# Side-chain edits in a minibinder against a DUF1257 protein

The target is a DUF1257 domain-containing protein from Cyanophyceae, the cyanobacteria. The sequence used here may represent just one domain of it.

Target sequence: MSHLSILPTVLRDAEALAATLASLDLPWRWGGELVGFAGERQAVTLQLQLKDGQGLGWAAMDDGSLALVGDLQRLSRNTALQRLLGRITRAYAARAALEEARLAVPTASIELRV

The site has three parts. A helical stretch of the target, from about L72 to A101, presents mostly leucines and alanines, together with the charged R90. Beside it lies a strand, S109 to R113, followed by the terminal V114. Near the other end of the target chain, L7, V10 and L11 add more nonpolar surface.

The binder is a 66-residue miniprotein that starts as: DLEAFLRMIERSFGAQARIALRLLRELLARIDDEEGPAIVRESARLADGLEIEVRRERRPRVRRRQ

Its first helix lies along the target's helical and N-terminal surfaces, while its second strand pairs with the target strand through backbone hydrogen bonds. All structures and binding outcomes described here come from computational prediction, and none has been measured. Each mutant is compared with its parent, the best design up to that point.

## 1. E10R

E10R is favored by the calculation. Position 10 lies in the binder's first helix, and both the glutamate and the arginine rest against target V10. Either side chain can offer the nonpolar part of its stem to a valine. The charge reverses while the partner stays the same, so this contact does not explain the gain. The mutant becomes the parent.

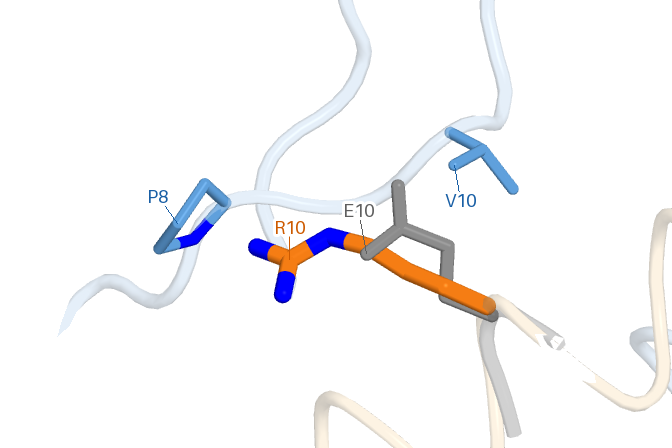
Binder edit E10R beside target P8 and V10, with the old side chain in gray, the new one in orange and target residues in blue. Only one of the repeated predictions is pictured each time, with dashes for its possible hydrogen bonds; the description keeps to bonds found in a majority of the models.

## 2. L46F

The calculation strongly disfavors L46F. In the parent, L46 sits on the binder's first strand and only grazes target A94 and L112. With phenylalanine there, no reliable binding arrangement is predicted. A light contact need not mean spare room: the rigid ring may crowd the interface or disturb the binder's own packing. L46 stays.

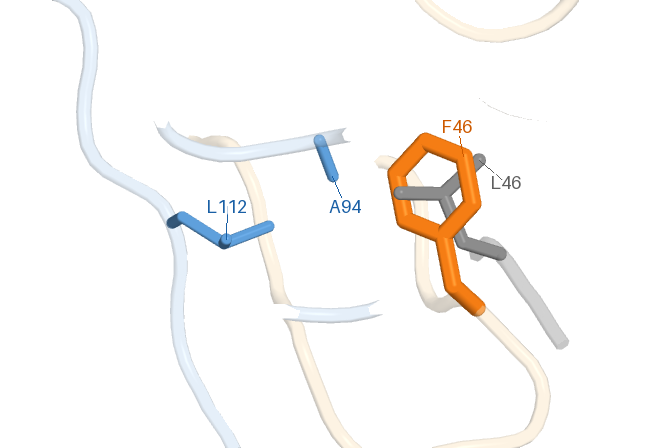
L46F overlaid on the parent's pose, near target A94 and L112.

## 3. F13L

F13L is heavily disfavored by the calculation. From the first helix, binder F13 reaches five target residues: V10, L11, T89, Y92 and A93. It thus links the target's N-terminal segment with its helical surface. The leucine mutant cannot be placed on the target with confidence. Since leucine is also hydrophobic, the likely loss is the size and flat shape of the ring.

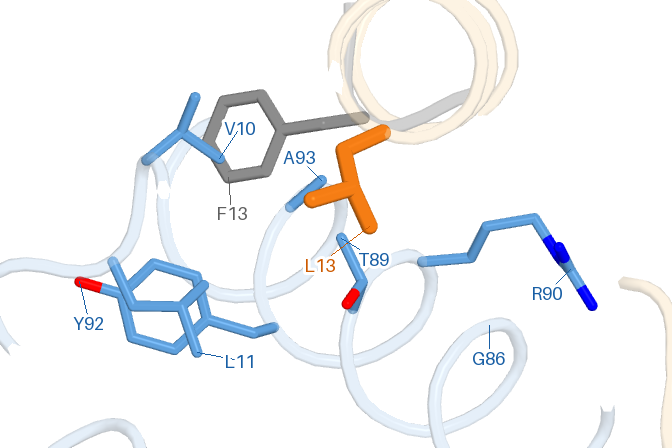
F13L laid onto the parent's pose, among target residues including V10, L11, T89, Y92 and A93.

## 4. I9L/R10E

Together, I9L/R10E are strongly disfavored, and the parent is kept. Binder I9 packs against target T89, whereas leucine only brushes target L85, G86 and T89. Position 10, a glutamate once more, still meets target V10. Elsewhere, binder L6 gains contact with target L7, and binder S12 loses contact with target R90.

Leucine branches farther from the backbone than isoleucine does, which may shift how the helix sits in this parent. This comparison alone cannot divide the loss between the two edits.

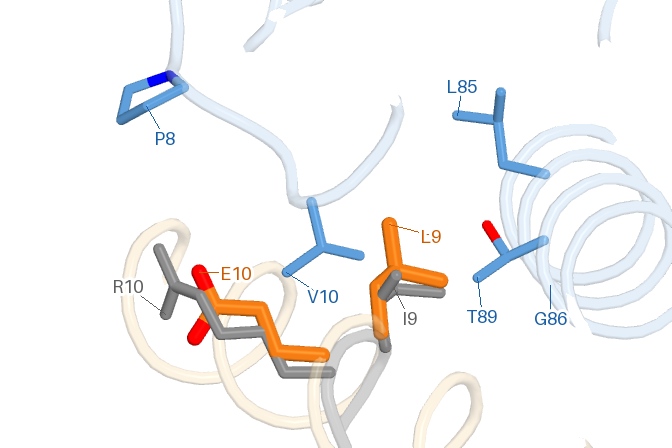
I9L/R10E with target P8, V10, L85, G86 and T89.

## 5. E51D

E51D is disfavored by a wide margin. Binder E51, on the second strand, makes a backbone hydrogen bond with target R113, but the aspartate mutant yields no dependable complex. Aspartate retains both the charge and the backbone groups, so the bond alone does not account for this. Its shorter reach and lower preference for strand conformations are plausible causes.

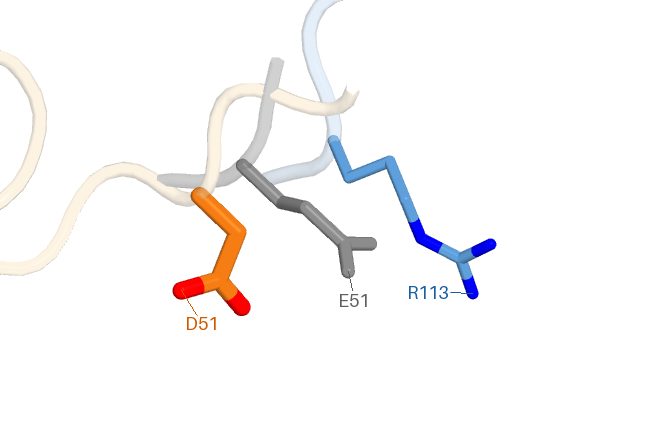
E51D next to target R113.

## 6. S12W

The calculation sharply disfavors S12W. The parent's small serine, in the first helix, lies against target R90. With tryptophan, the binder's position on the target becomes uncertain. Aromatic rings can stack well on arginine, but only when space and orientation allow, and this spot may be too tight for an indole.

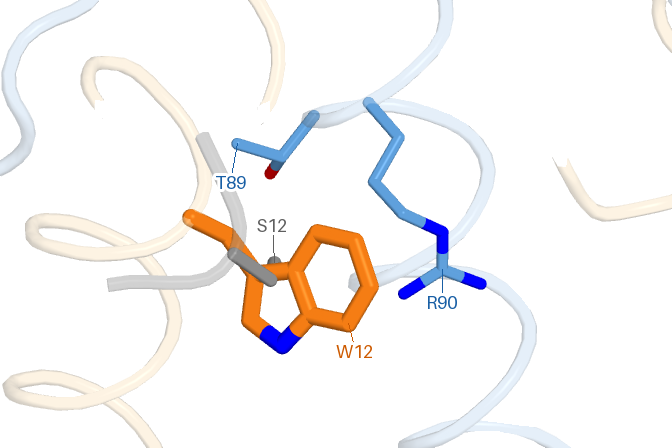
S12W beside target T89 and R90.

## 7. L50G

Relative to the parent, L50G is strongly disfavored. Binder L50 projects from the second strand onto target A91 and V114, spanning the helix and the end of the chain. The glycine mutant has no convincing predicted placement. Glycine removes the nonpolar side chain and makes the backbone more flexible, and either effect could undermine the strand pairing.

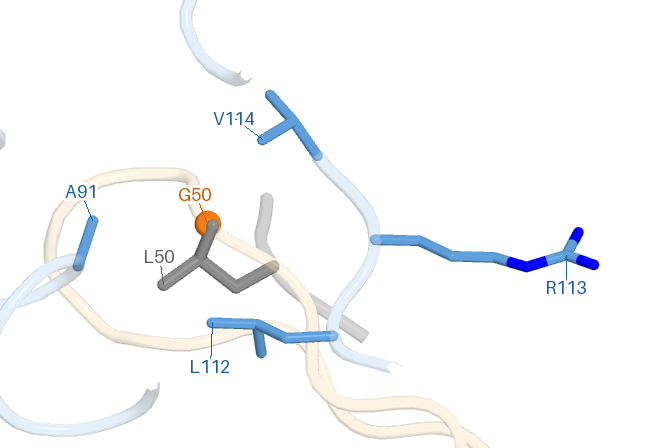
L50G superimposed on the parent's pose, with target A91, L112, R113 and V114.

## 8. F13N

F13N is greatly disfavored by the calculation. The ring's contacts with target V10, L11, T89, Y92 and A93 give way to a prediction with no well-defined interface. Asparagine is small and polar, a poor match for this largely nonpolar patch. Polarity is unlikely to be the whole reason, since leucine also fares badly. Both results suggest a need for aromatic bulk.

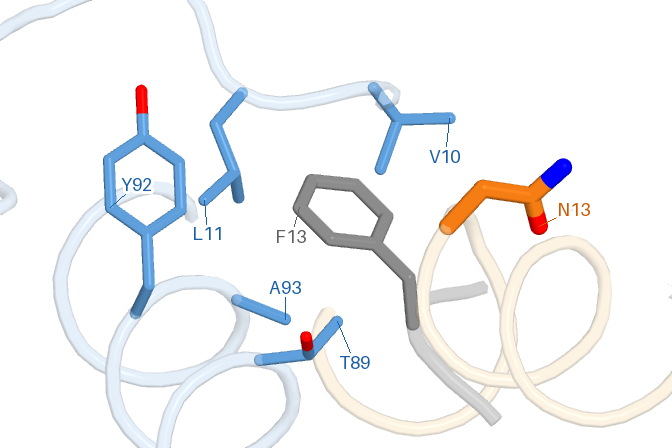
F13N on the parent's pose, surrounded by target V10, L11, T89, Y92 and A93.

## 9. S12Y

With S12Y, the mutant is strongly disfavored. Where serine fits against target R90, tyrosine leaves the binder without a trustworthy docked position. Tyrosine keeps a hydroxyl group but carries it at the far end of a large ring. Taken with S12W, this points to limited room at binder position 12.

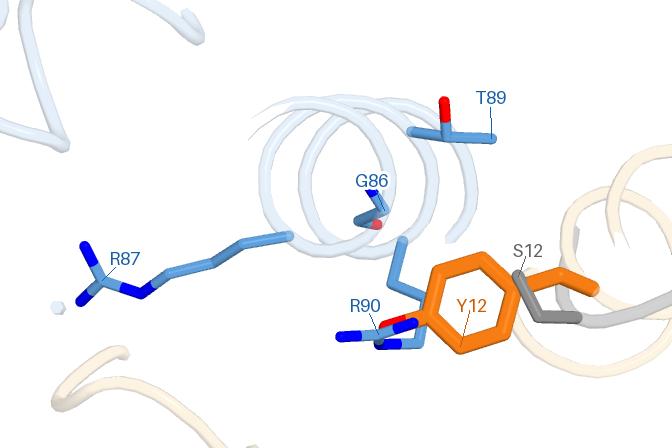
S12Y overlaid on the parent's pose, near target G86, R87, T89 and R90.

## 10. L21V/E53D

The calculation heavily disfavors L21V/E53D. In the parent, helix residue L21 covers target A97. Binder E53, on the second strand, shares a backbone hydrogen bond with target E111 and forms a salt bridge with target R113, although it also sits close to the like charge of E111.

No reliable complex is predicted for the mutant. Both edits shorten a side chain, and valine suits helices less well than leucine, just as aspartate suits strands less well than glutamate. Either edit, or both, could be responsible.

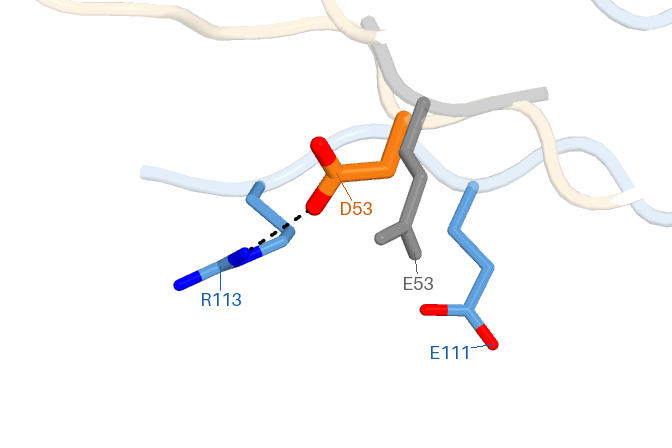
The E53D edit with target E111 and R113.

## 11. G49L/R56E

G49L/R56E is disfavored by a large margin. These residues lie at opposite ends of the binder's second strand, with G49 lightly touching target R113 and V114, and R56 skimming target T107 and A108. The mutant's binding arrangement is unresolved, which such slight contacts hardly explain. Glycine may permit a backbone shape that leucine resists, or the charge reversal may matter, but the edits are not tested separately.

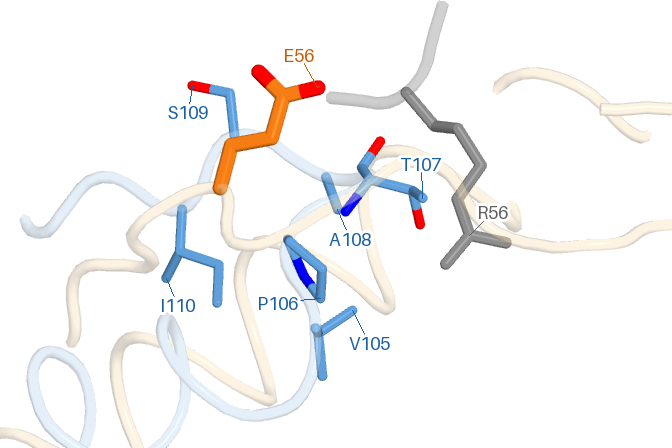
The R56E edit laid onto the parent's pose, along target V105 to I110.

## 12. L2F/A20L

The pair L2F/A20L is strongly disfavored by the calculation. In the first helix, binder L2 meets target L72, and binder A20 meets target A94. Once both are enlarged, the binder has no secure predicted position. Facing alanines let two helices approach closely, so leucine at 20 could wedge them apart. The ring at position 2 may also be at fault.

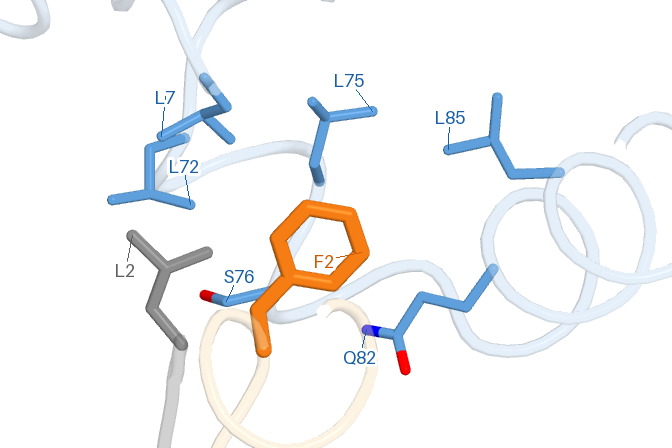
The L2F edit among target L7, L72, L75, S76, Q82 and L85.

## 13. Q16F

Q16F is disfavored, though less severely than the preceding mutant. Binder Q16, in the first helix, lies against target R90 and A93. Phenylalanine keeps the R90 contact and trades A93 for A94. Binder A17 now meets target A93, and binder D48 gains a hydrogen bond to target R87 that involves the backbone.

These added contacts do not explain the decline. A flexible, polar glutamine may simply be a better neighbor for the target's arginine. The parent still carries only E10R.

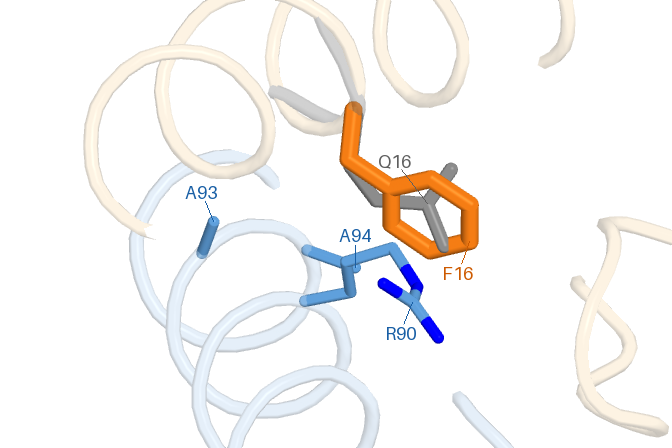
Q16F beside target R90, A93 and A94.

## 14. L6A

The calculation favors L6A. In the parent's first helix, L6 has no consistent target contact, yet the smaller alanine settles against target L7. Farther away, binder E51 gains a salt bridge with target R113. Alanine is a good helix former, and trimming the side chain may let the helix sit more comfortably on the target. The new parent carries L6A/E10R.

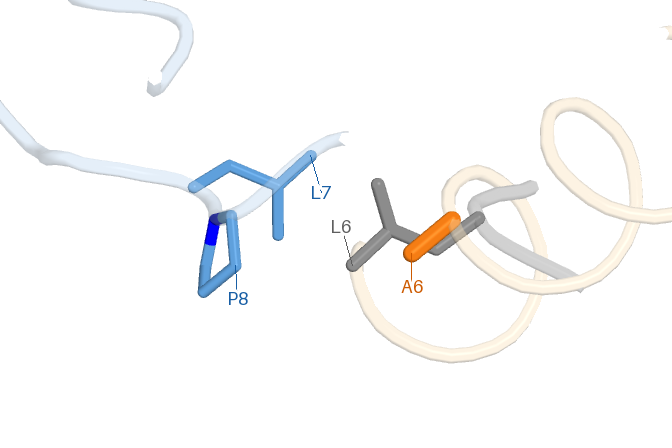
L6A next to target L7 and P8.

## 15. I9L/R10E

Made on the parent containing A6, I9L/R10E is favored by the calculation. The local changes match those of mutant 4: binder position 9 exchanges packing on target T89 for glancing contacts with target L85, G86 and T89, while position 10 stays on target V10.

Those contacts cannot explain the opposite outcomes. The two mutants differ only at binder position 6, so the effect of the pair depends on that residue. Positions 9 and 10 lie about one helical turn from it, and alanine may leave room that leucine denies. Both edits are carried forward, with neither credited alone.

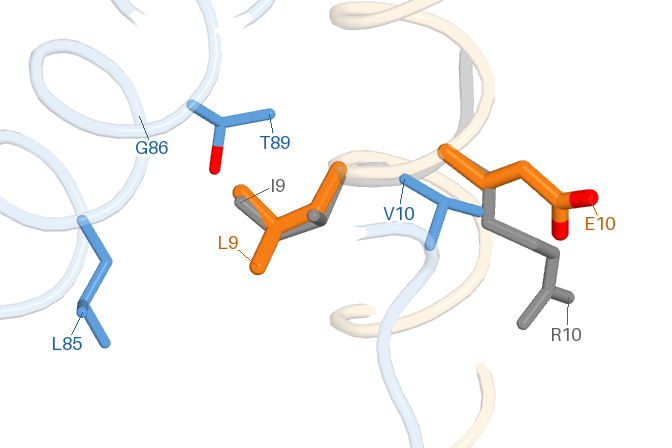
I9L/R10E with target V10, L85, G86 and T89.

## 16. A6E/R56N

A6E/R56N is strongly disfavored, so the parent stands. Binder A6 rests on target L7, and binder R56 lies against target T107 and A108. The mutant gives no credible model of the complex. Glutamate would put a larger, charged group against a leucine, while asparagine lacks arginine's reach and charge. Both mutants that replace R56 fare badly, but each carries a second edit, so its importance remains uncertain.

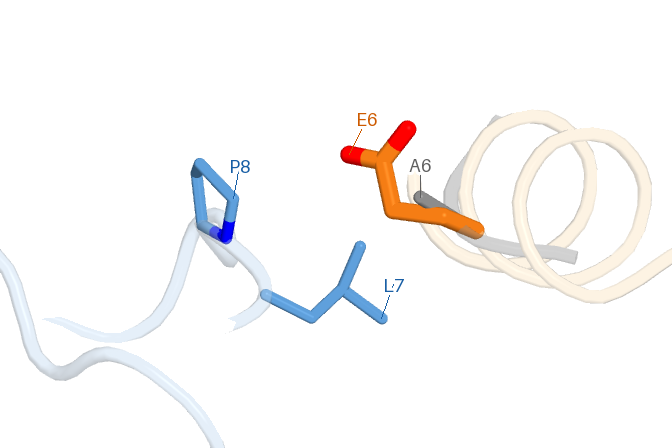
The A6E edit near target L7 and P8.

## The final design

The best design overall is mutant 15: DLEAFARMLERSFGAQARIALRLLRELLARIDDEEGPAIVRESARLADGLEIEVRRERRPRVRRRQ

It differs from the start by L6A/I9L, since position 10 has returned to glutamate. The calculation strongly favors it over the start and predicts its interface with confidence.

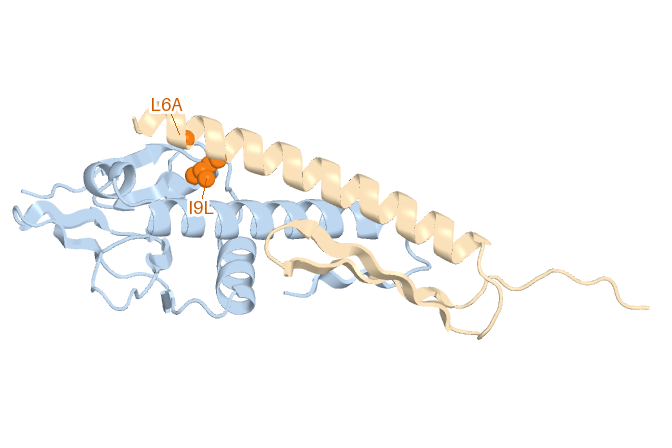
The whole final complex, with the target in pale blue, the binder in pale orange and the side chains that differ from the start as orange spheres.

## What this target wants from a binder

The predictions favor a closely fitted, largely nonpolar helix beside a paired strand. On the binder helix, they prefer aromatic F13, spanning target V10, L11, T89, Y92 and A93. They favor small side chains at positions 6 and 12: alanine against target L7, and serine, which hydrogen bonds to target R90 in the final model. Glutamine is preferred to phenylalanine at 16. Binder L2, F5, A20, L21, L24 and L28 extend the nonpolar face, although none is tested alone.

On the strand, the predictions favor hydrophobic L50 against target A91 and V114, and glutamate over aspartate at 51. Binder E51, E53 and R55 pair their backbones with target R113, E111 and S109. Acidic side chains meet the target's arginines, with binder D48 at R90 and binder E51 and E53 at R113.

The predictions argue against shrinking F13, stripping the side chain from L50, shortening E51 or placing large rings at 12. They favor the binder's L9/E10 combination with alanine at position 6 and disfavor it with leucine there, so neighboring helix positions are best judged together.